The chemical problem at this site is how to cover a patch of mixed character. On this ABC transporter substrate-binding protein from Klebsiella pneumoniae, aliphatic and aromatic side chains lie among charged residues and exposed backbone groups. A binder has to bury the greasy parts while leaving the polar ones a partner or access to water. None of this rests on binding measurements: every structure and effect is predicted.

Target sequence: EKPSGLVPGLANEWHIDPQNTSRWIFTLRPGVKFHDGTEVNADAIVWNVDKVLNKAAPQYAPGQIGNTLSRMPTLTGAEKIDDHTVALTTSEPDALLPYNITNLFVVSPTAWQKQYDAVPASVGDSAARSKQAWTAFAAHAVGSGPFKLEKLVPRQQLI

Starting 81-residue minibinder: GAVYRIRSAVIEDSDGKTVPIPVEFDDDEDDDDFMAQVMEAVEIAYDLYLEYDFDENARVRLIDANGQVWYAYLGNFPFFQ

The starting design is the first baseline. Its fourth strand runs along a target loop, where binder Y71 makes backbone hydrogen bonds with target P93 and A95, flanked by binder W70 and Y73. The binder's first helix rests against target W24, A95, L96 and Y99, and binder R59 forms a salt bridge with target E92.

If F34L/W70N/N76Q is tested, it should come out far behind the baseline. Binder W70, on the fourth strand, originally covers target I16, T21, P93 and A95, while helical F34 touches A95 and loop residue N76 only grazes the target. The mutant has no reliable pose. Trading a broad indole for a small polar amide is a plausible cause, though the three substitutions are not separated here.

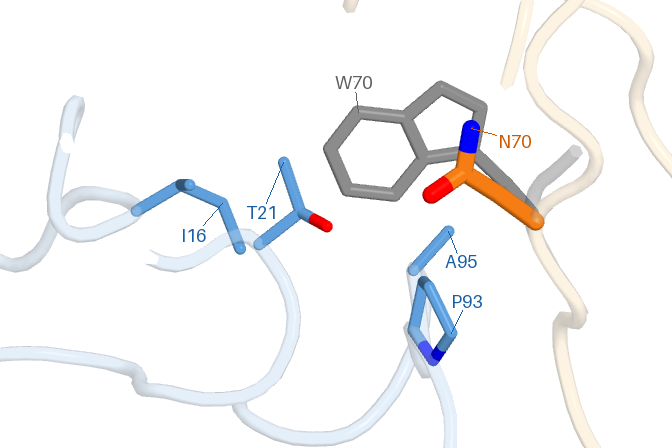
W70N overlaid on the earlier pose near target I16, T21, P93 and A95, with the old side chain gray, the new one orange and target residues blue. Throughout, dashed lines are the polar contacts of just the one model drawn; the text goes by what most predictions agree on, which may be fewer bonds.

Per the model, Y46F/A72F/G75A probably impairs recognition of the target severely. In the baseline, strand residue A72 sits against target L96, loop residue G75 brushes target R71 and N100, and helical Y46 makes no lasting contact. Again no dependable pose emerges. A phenyl ring may not fit where a methyl group did, but the other substitutions could contribute.

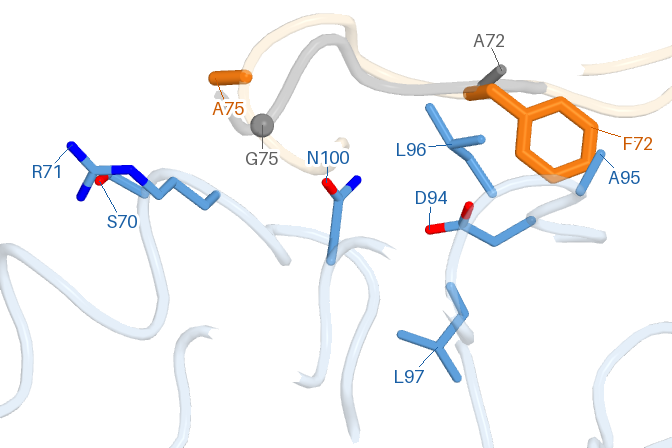
A72F and G75A overlaid on the earlier pose, among target R71, D94, A95, L96 and N100.

Carrying M35G/V42I/V69Y, the design is probably a much weaker binder than the baseline. Helical M35 packs against target W24 and Y99, whereas glycine offers just a backbone hydrogen bond to Y99, and the pose moves. Binder I42 still meets target L96, and position 69 remains marginal. Glycine removes packing surface and tends to destabilize helices, which makes it my main suspect.

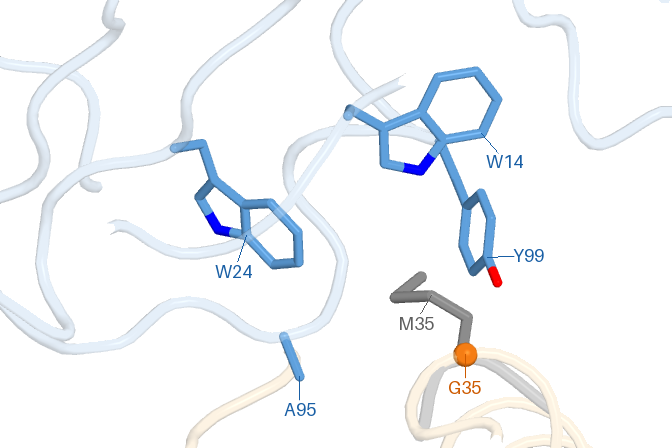
M35G with target W14, W24, A95 and Y99.

Per the model, Y4A/Y73F/F80L probably lowers affinity for the target. On the binder's fourth strand, F73 keeps the tyrosine's contacts with target P73 and T74 and adds D94, but has no hydroxyl to bond with E92. The backbone bond to target N100 also goes as the pose shifts. Binder A4 gives up target I16, and position 80 has no steady contact either way, so the cost may be shared.

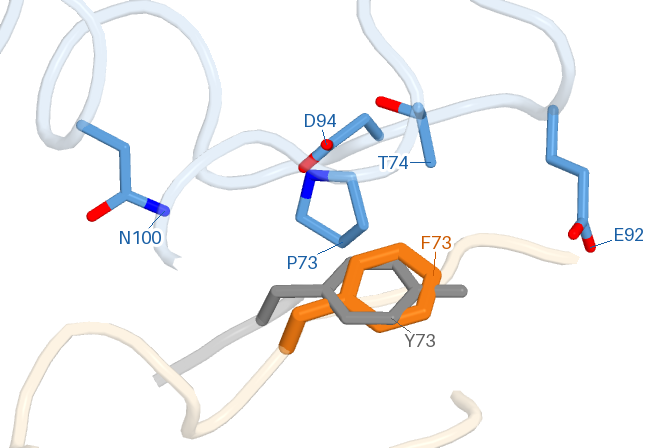
Y73F with target P73, T74, E92, D94 and N100.

Bottom line on Y73K/F80L: poorer predicted binding. Lysine might seem a natural partner for target E92, but it merely skims target L96, and all the tyrosine's packing and hydrogen bonds vanish. The binder settles differently, and new contacts with target T21, Y99 and N100 apparently fail to compensate. Both position 73 mutants point toward tyrosine, with the caveat that both also contain F80L.

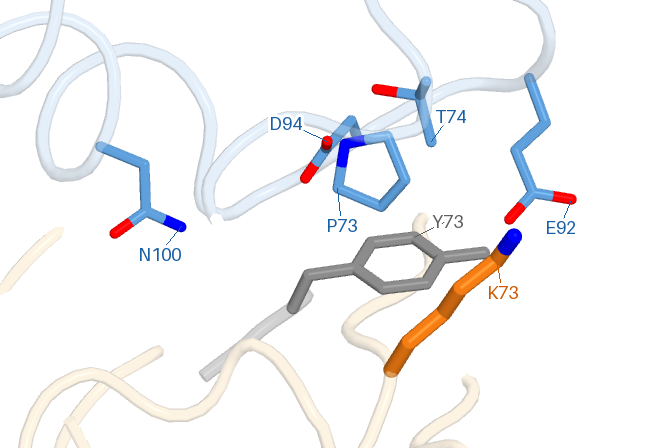
Y73K with target P73, T74, E92, D94 and N100.

The F34L mutant should bind the target more avidly than the baseline. At this helix position, leucine keeps target A95 and adds W24. Binder M35 and M39 now reach target L96 as V42 lets go of it, and binder N76 bonds to the backbone of target R71. The smaller, branched side chain seems to seat the helix better, which also argues against blaming it for the first mutant's result. F34L enters the baseline.

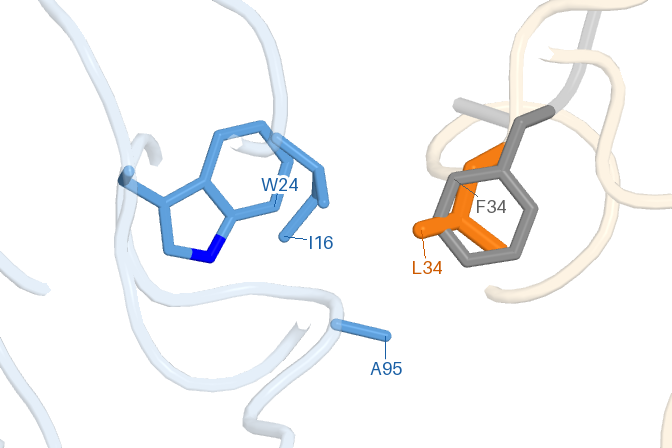
F34L with target I16, W24 and A95.

If G75R/N76A is tested, it should come out ahead of the baseline. In the loop after the fourth strand, binder R75 reaches target P73, where glycine had no stable contact. Binder A76 gives up the hydrogen bond to the backbone of target R71 but packs against both R71 and N100. A close nonpolar fit may be worth more here than that bond. Both substitutions are carried forward.

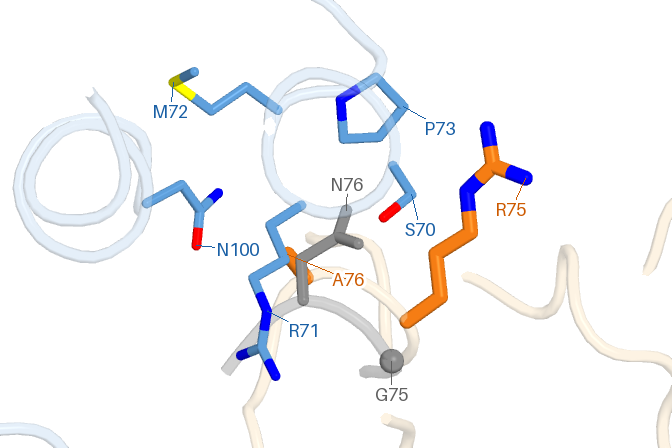
G75R and N76A with target S70, R71, P73 and N100.

Per the model, Q68Y/W70F probably impairs recognition of the target. Both positions lie on the binder's fourth strand. Y68 still touches target T21 but loses glutamine's hydrogen bond to it, and F70 covers target I16, T21 and P93 without reaching A95 as the larger indole does. Either loss could account for the result.

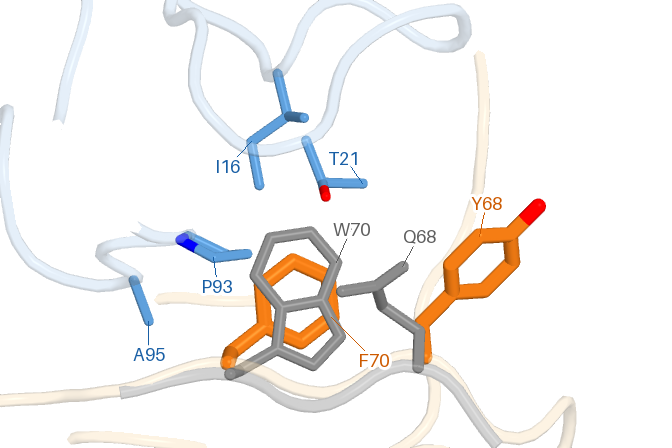
Q68Y and W70F with target I16, T21, P93 and A95.

Carrying A2I/V23D, the design probably binds no differently from the baseline. Both are binder loop positions with no steady target contact beforehand. I2 picks up target P18, while D23 stays uninvolved. A little extra hydrophobic contact at the rim seems to buy little, and the baseline stands.

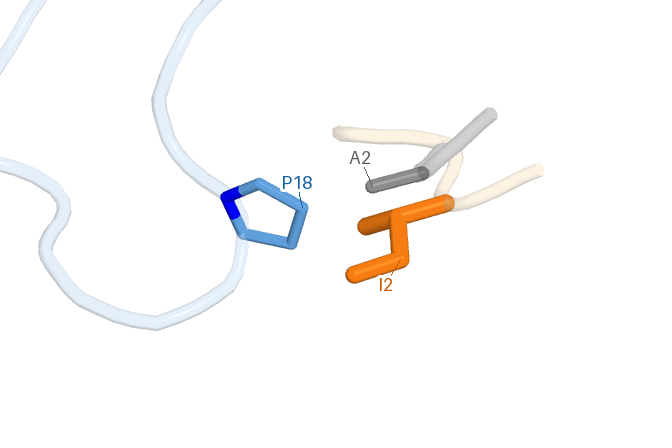
A2I with target P18.

Per the model, E43D/V69I/A76R probably lowers affinity for the target. On the binder helix, the shorter D43 loses glutamate's salt bridge to target R155 and its contact with L158. Binder R76 hardly meets target R71 and loses N100, binder F77 comes off target L96, and position 69 stays peripheral. A bulky cation beside a target arginine is a plausible liability, though this mutant does not isolate it.

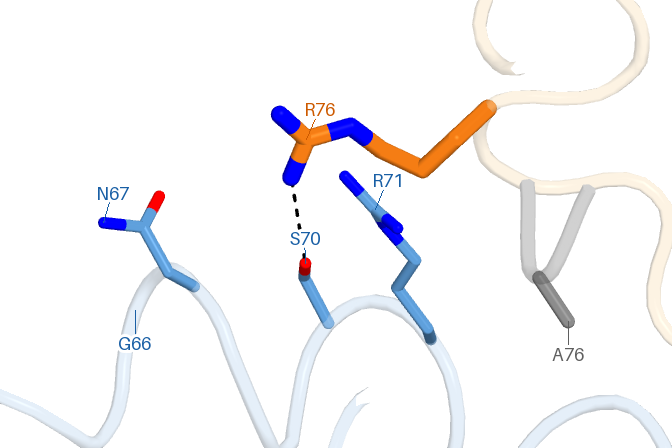
A76R with target G66, N67, S70 and R71, the old binder overlaid on the new pose.

Bottom line on I6L/M35V/M39F: binding is expected to be poorer. In this baseline, binder M35 spans target W24, L96, P98 and Y99, while valine reaches only L96. One helical turn along, F39 retains target L96 and Y99 but drops R155 and L158. Loop position 6 makes no steady contact in either form. As with glycine, the likely lesson is that position 35 needs reach.

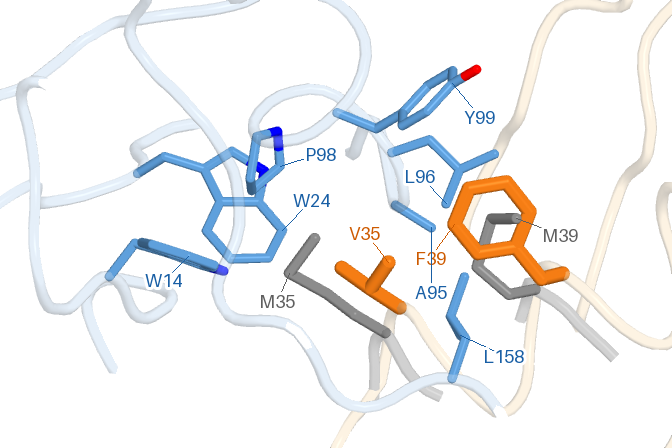
M35V and M39F with target W24, L96, P98, Y99 and L158.

The E43D/A72T/F79W mutant should bind the target about as well as the baseline. Binder T72 keeps alanine's contact with target L96, so a modest increase in size appears tolerable. D43 again loses the salt bridge, and loop residue W79 loses target I159, while binder R75 and A76 gain backbone bonds to target R71 and N100. This makes E43D a less likely cause of the earlier decline. Nothing is kept.

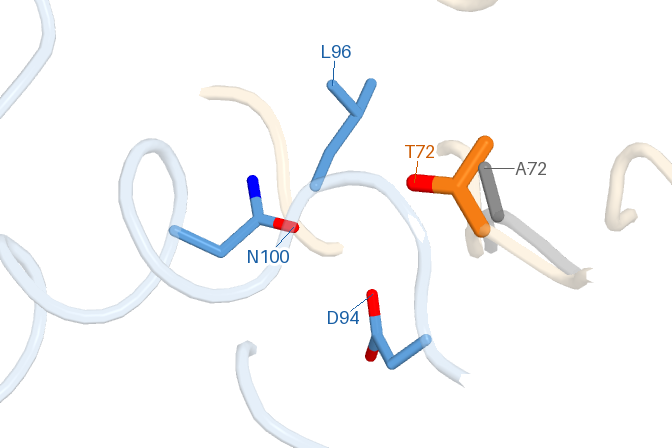
A72T with target D94, L96 and N100.

If Q68E/V69A is tested, it should come out behind the baseline. Binder Q68 both touches and hydrogen-bonds to target T21, whereas glutamate, similar in shape but charged and unable to donate, holds neither contact. Position 69 grazes target P93 before and after. Losing T21 is a reasonable explanation, although alanine could also weaken the binder's strand.

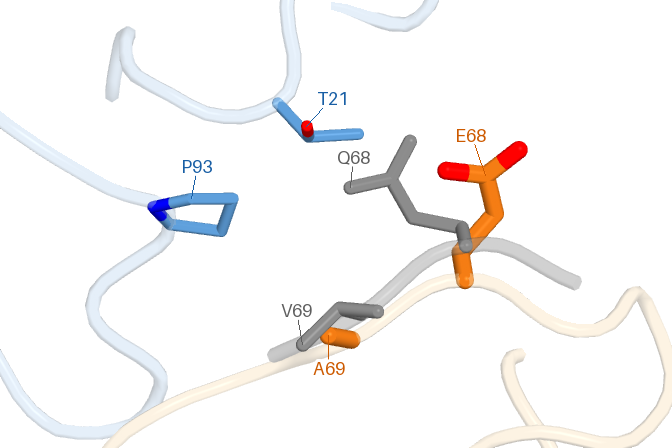
Q68E and V69A with target T21 and P93.

Per the model, A76N alone probably impairs recognition of the target severely. Restoring asparagine to this binder loop recovers the hydrogen bond to the backbone of target R71 and keeps the packing there, but forfeits N100. With R75 next door, alanine is clearly preferred, perhaps because an amide is costly to dehydrate in this spot. The contacts do not fully explain so large a drop.

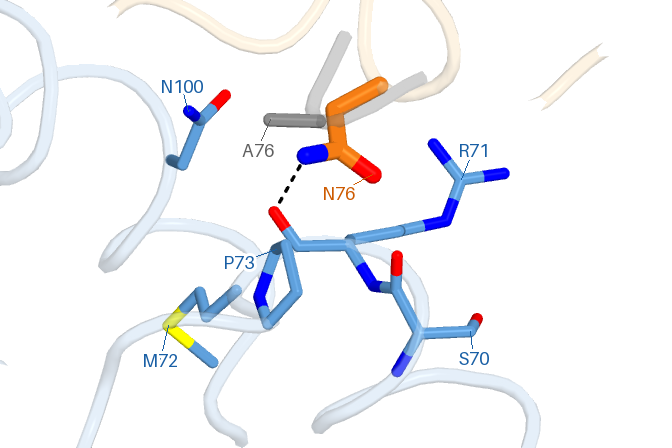
A76N with target S70, R71, P73 and N100.

Carrying E43L, the design is probably no different a binder from the baseline. Leucine at this helix position keeps neither the salt bridge to target R155 nor the contact with L158, and binder M39 also leaves R155. This single substitution suggests that the ion pair contributes little, as is common when water competes for both charges.

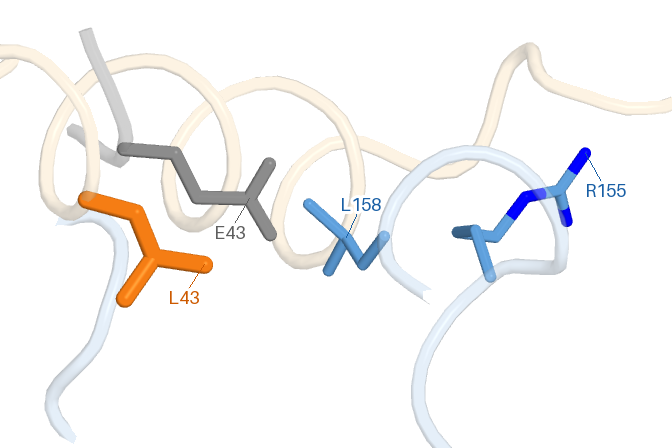
E43L with target R155 and L158.

Per the model, E43M/F79W probably does not alter affinity for the target. Binder M43 finds no lasting partner in place of target R155 and L158, and W79 again loses target I159. Binder R75 gains a backbone bond to target R71. This edge of the interface looks permissive, and the baseline is unchanged.

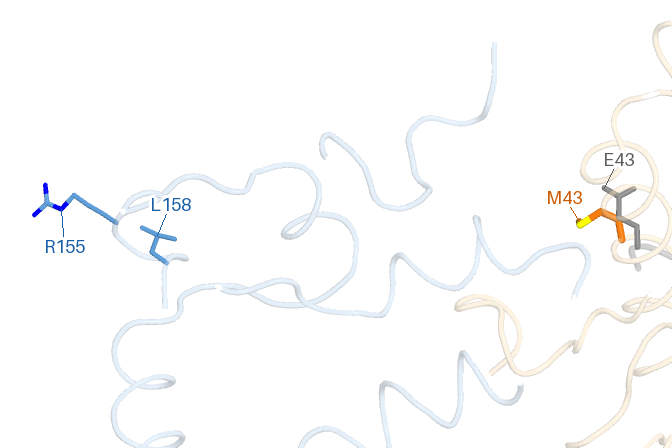
E43M with target R155 and L158.

Bottom line on Q81M: predicted binding is essentially unaffected. The binder's terminal glutamine lies against target R71, and methionine does not hold that contact. Chain ends are often mobile, which may be why the loss hardly registers.

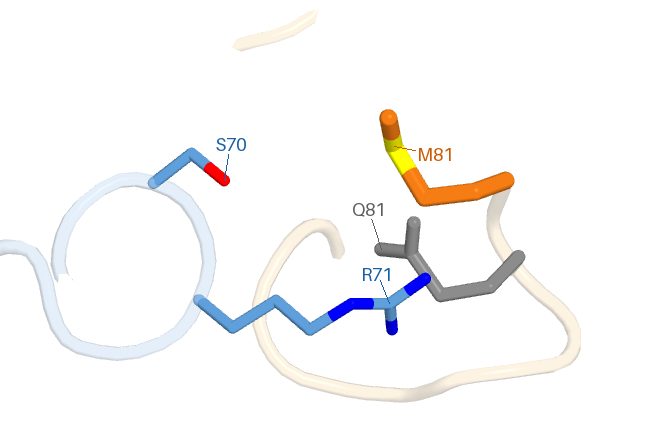
Q81M with target S70 and R71.

The M35E/V38A/F77M mutant should bind the target more avidly than the baseline. On the helix, E35 keeps target W24 and P98, gives up L96 and Y99, and adds a hydrogen bond to W14. Its methylenes can pack while its carboxylate accepts a bond from the indole. Binder A38 retains target L96 but not A95. In the loop, M77 holds target L96, adds Y99 and makes a backbone bond to R71, perhaps covering what position 35 vacates. No substitution can be credited alone, and all three are kept.

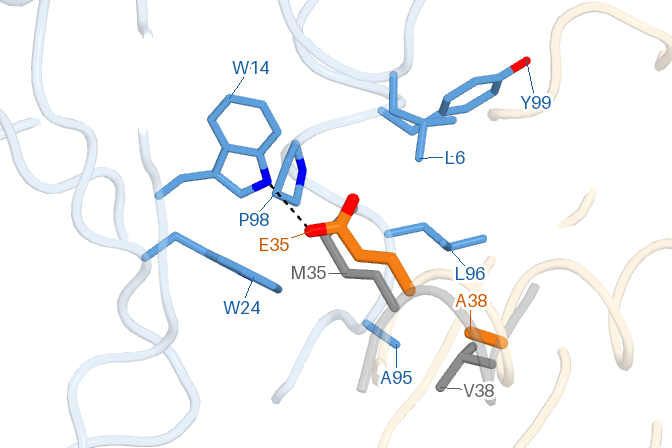
M35E and V38A with target W14, W24, A95, L96, P98 and Y99.

That makes F34L/M35E/V38A/G75R/N76A/F77M the best design overall, with a confidently modelled interface and predicted binding far better than at the start.

Final sequence: GAVYRIRSAVIEDSDGKTVPIPVEFDDDEDDDDLEAQAMEAVEIAYDLYLEYDFDENARVRLIDANGQVWYAYLRAMPFFQ

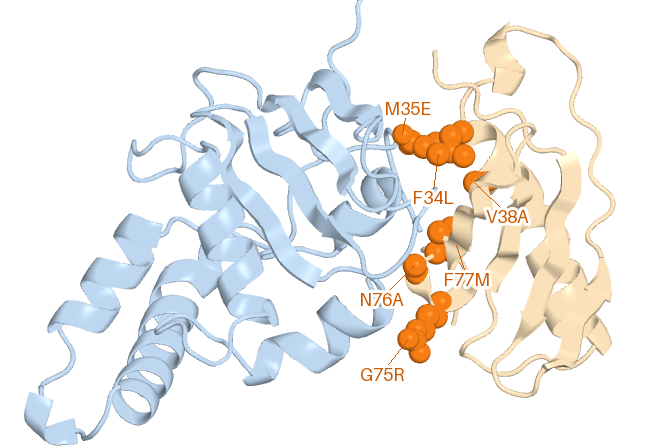
The final complex, with the target pale blue, the binder pale orange and side chains that differ from the start as orange spheres.

The predictions favor a binder that keeps its strand paired with the backbone of target P93 and A95 through position 71. Around that, they favor tryptophan at 70 over target I16, T21, P93 and A95, glutamine at 68 for T21, a small residue at 72 against L96, and tyrosine at 73 to cover P73 and T74 and bond with E92. The salt bridge from binder R59 to E92 persists, but its importance is untested.

On the binder helix, the preference is for leucine at 34 and a long side chain at 35 that reaches target W24 and P98. Glutamate serves there in combination with alanine at 38 and methionine at 77, while binder M39 covers target L96 and Y99. Beside target R71 and N100, the binder loop does best with alanine at 76, accompanied by arginine at 75.

Avoid asparagine at binder position 76. On the less direct evidence of combined substitutions, also avoid arginine at 76, short side chains at 35, smaller ones at 70, a bulky ring at 72, and replacing Q68 or Y73. Binder positions 2, 23, 43, 79 and 81 appear tolerant, with little predicted gain from the substitutions tried.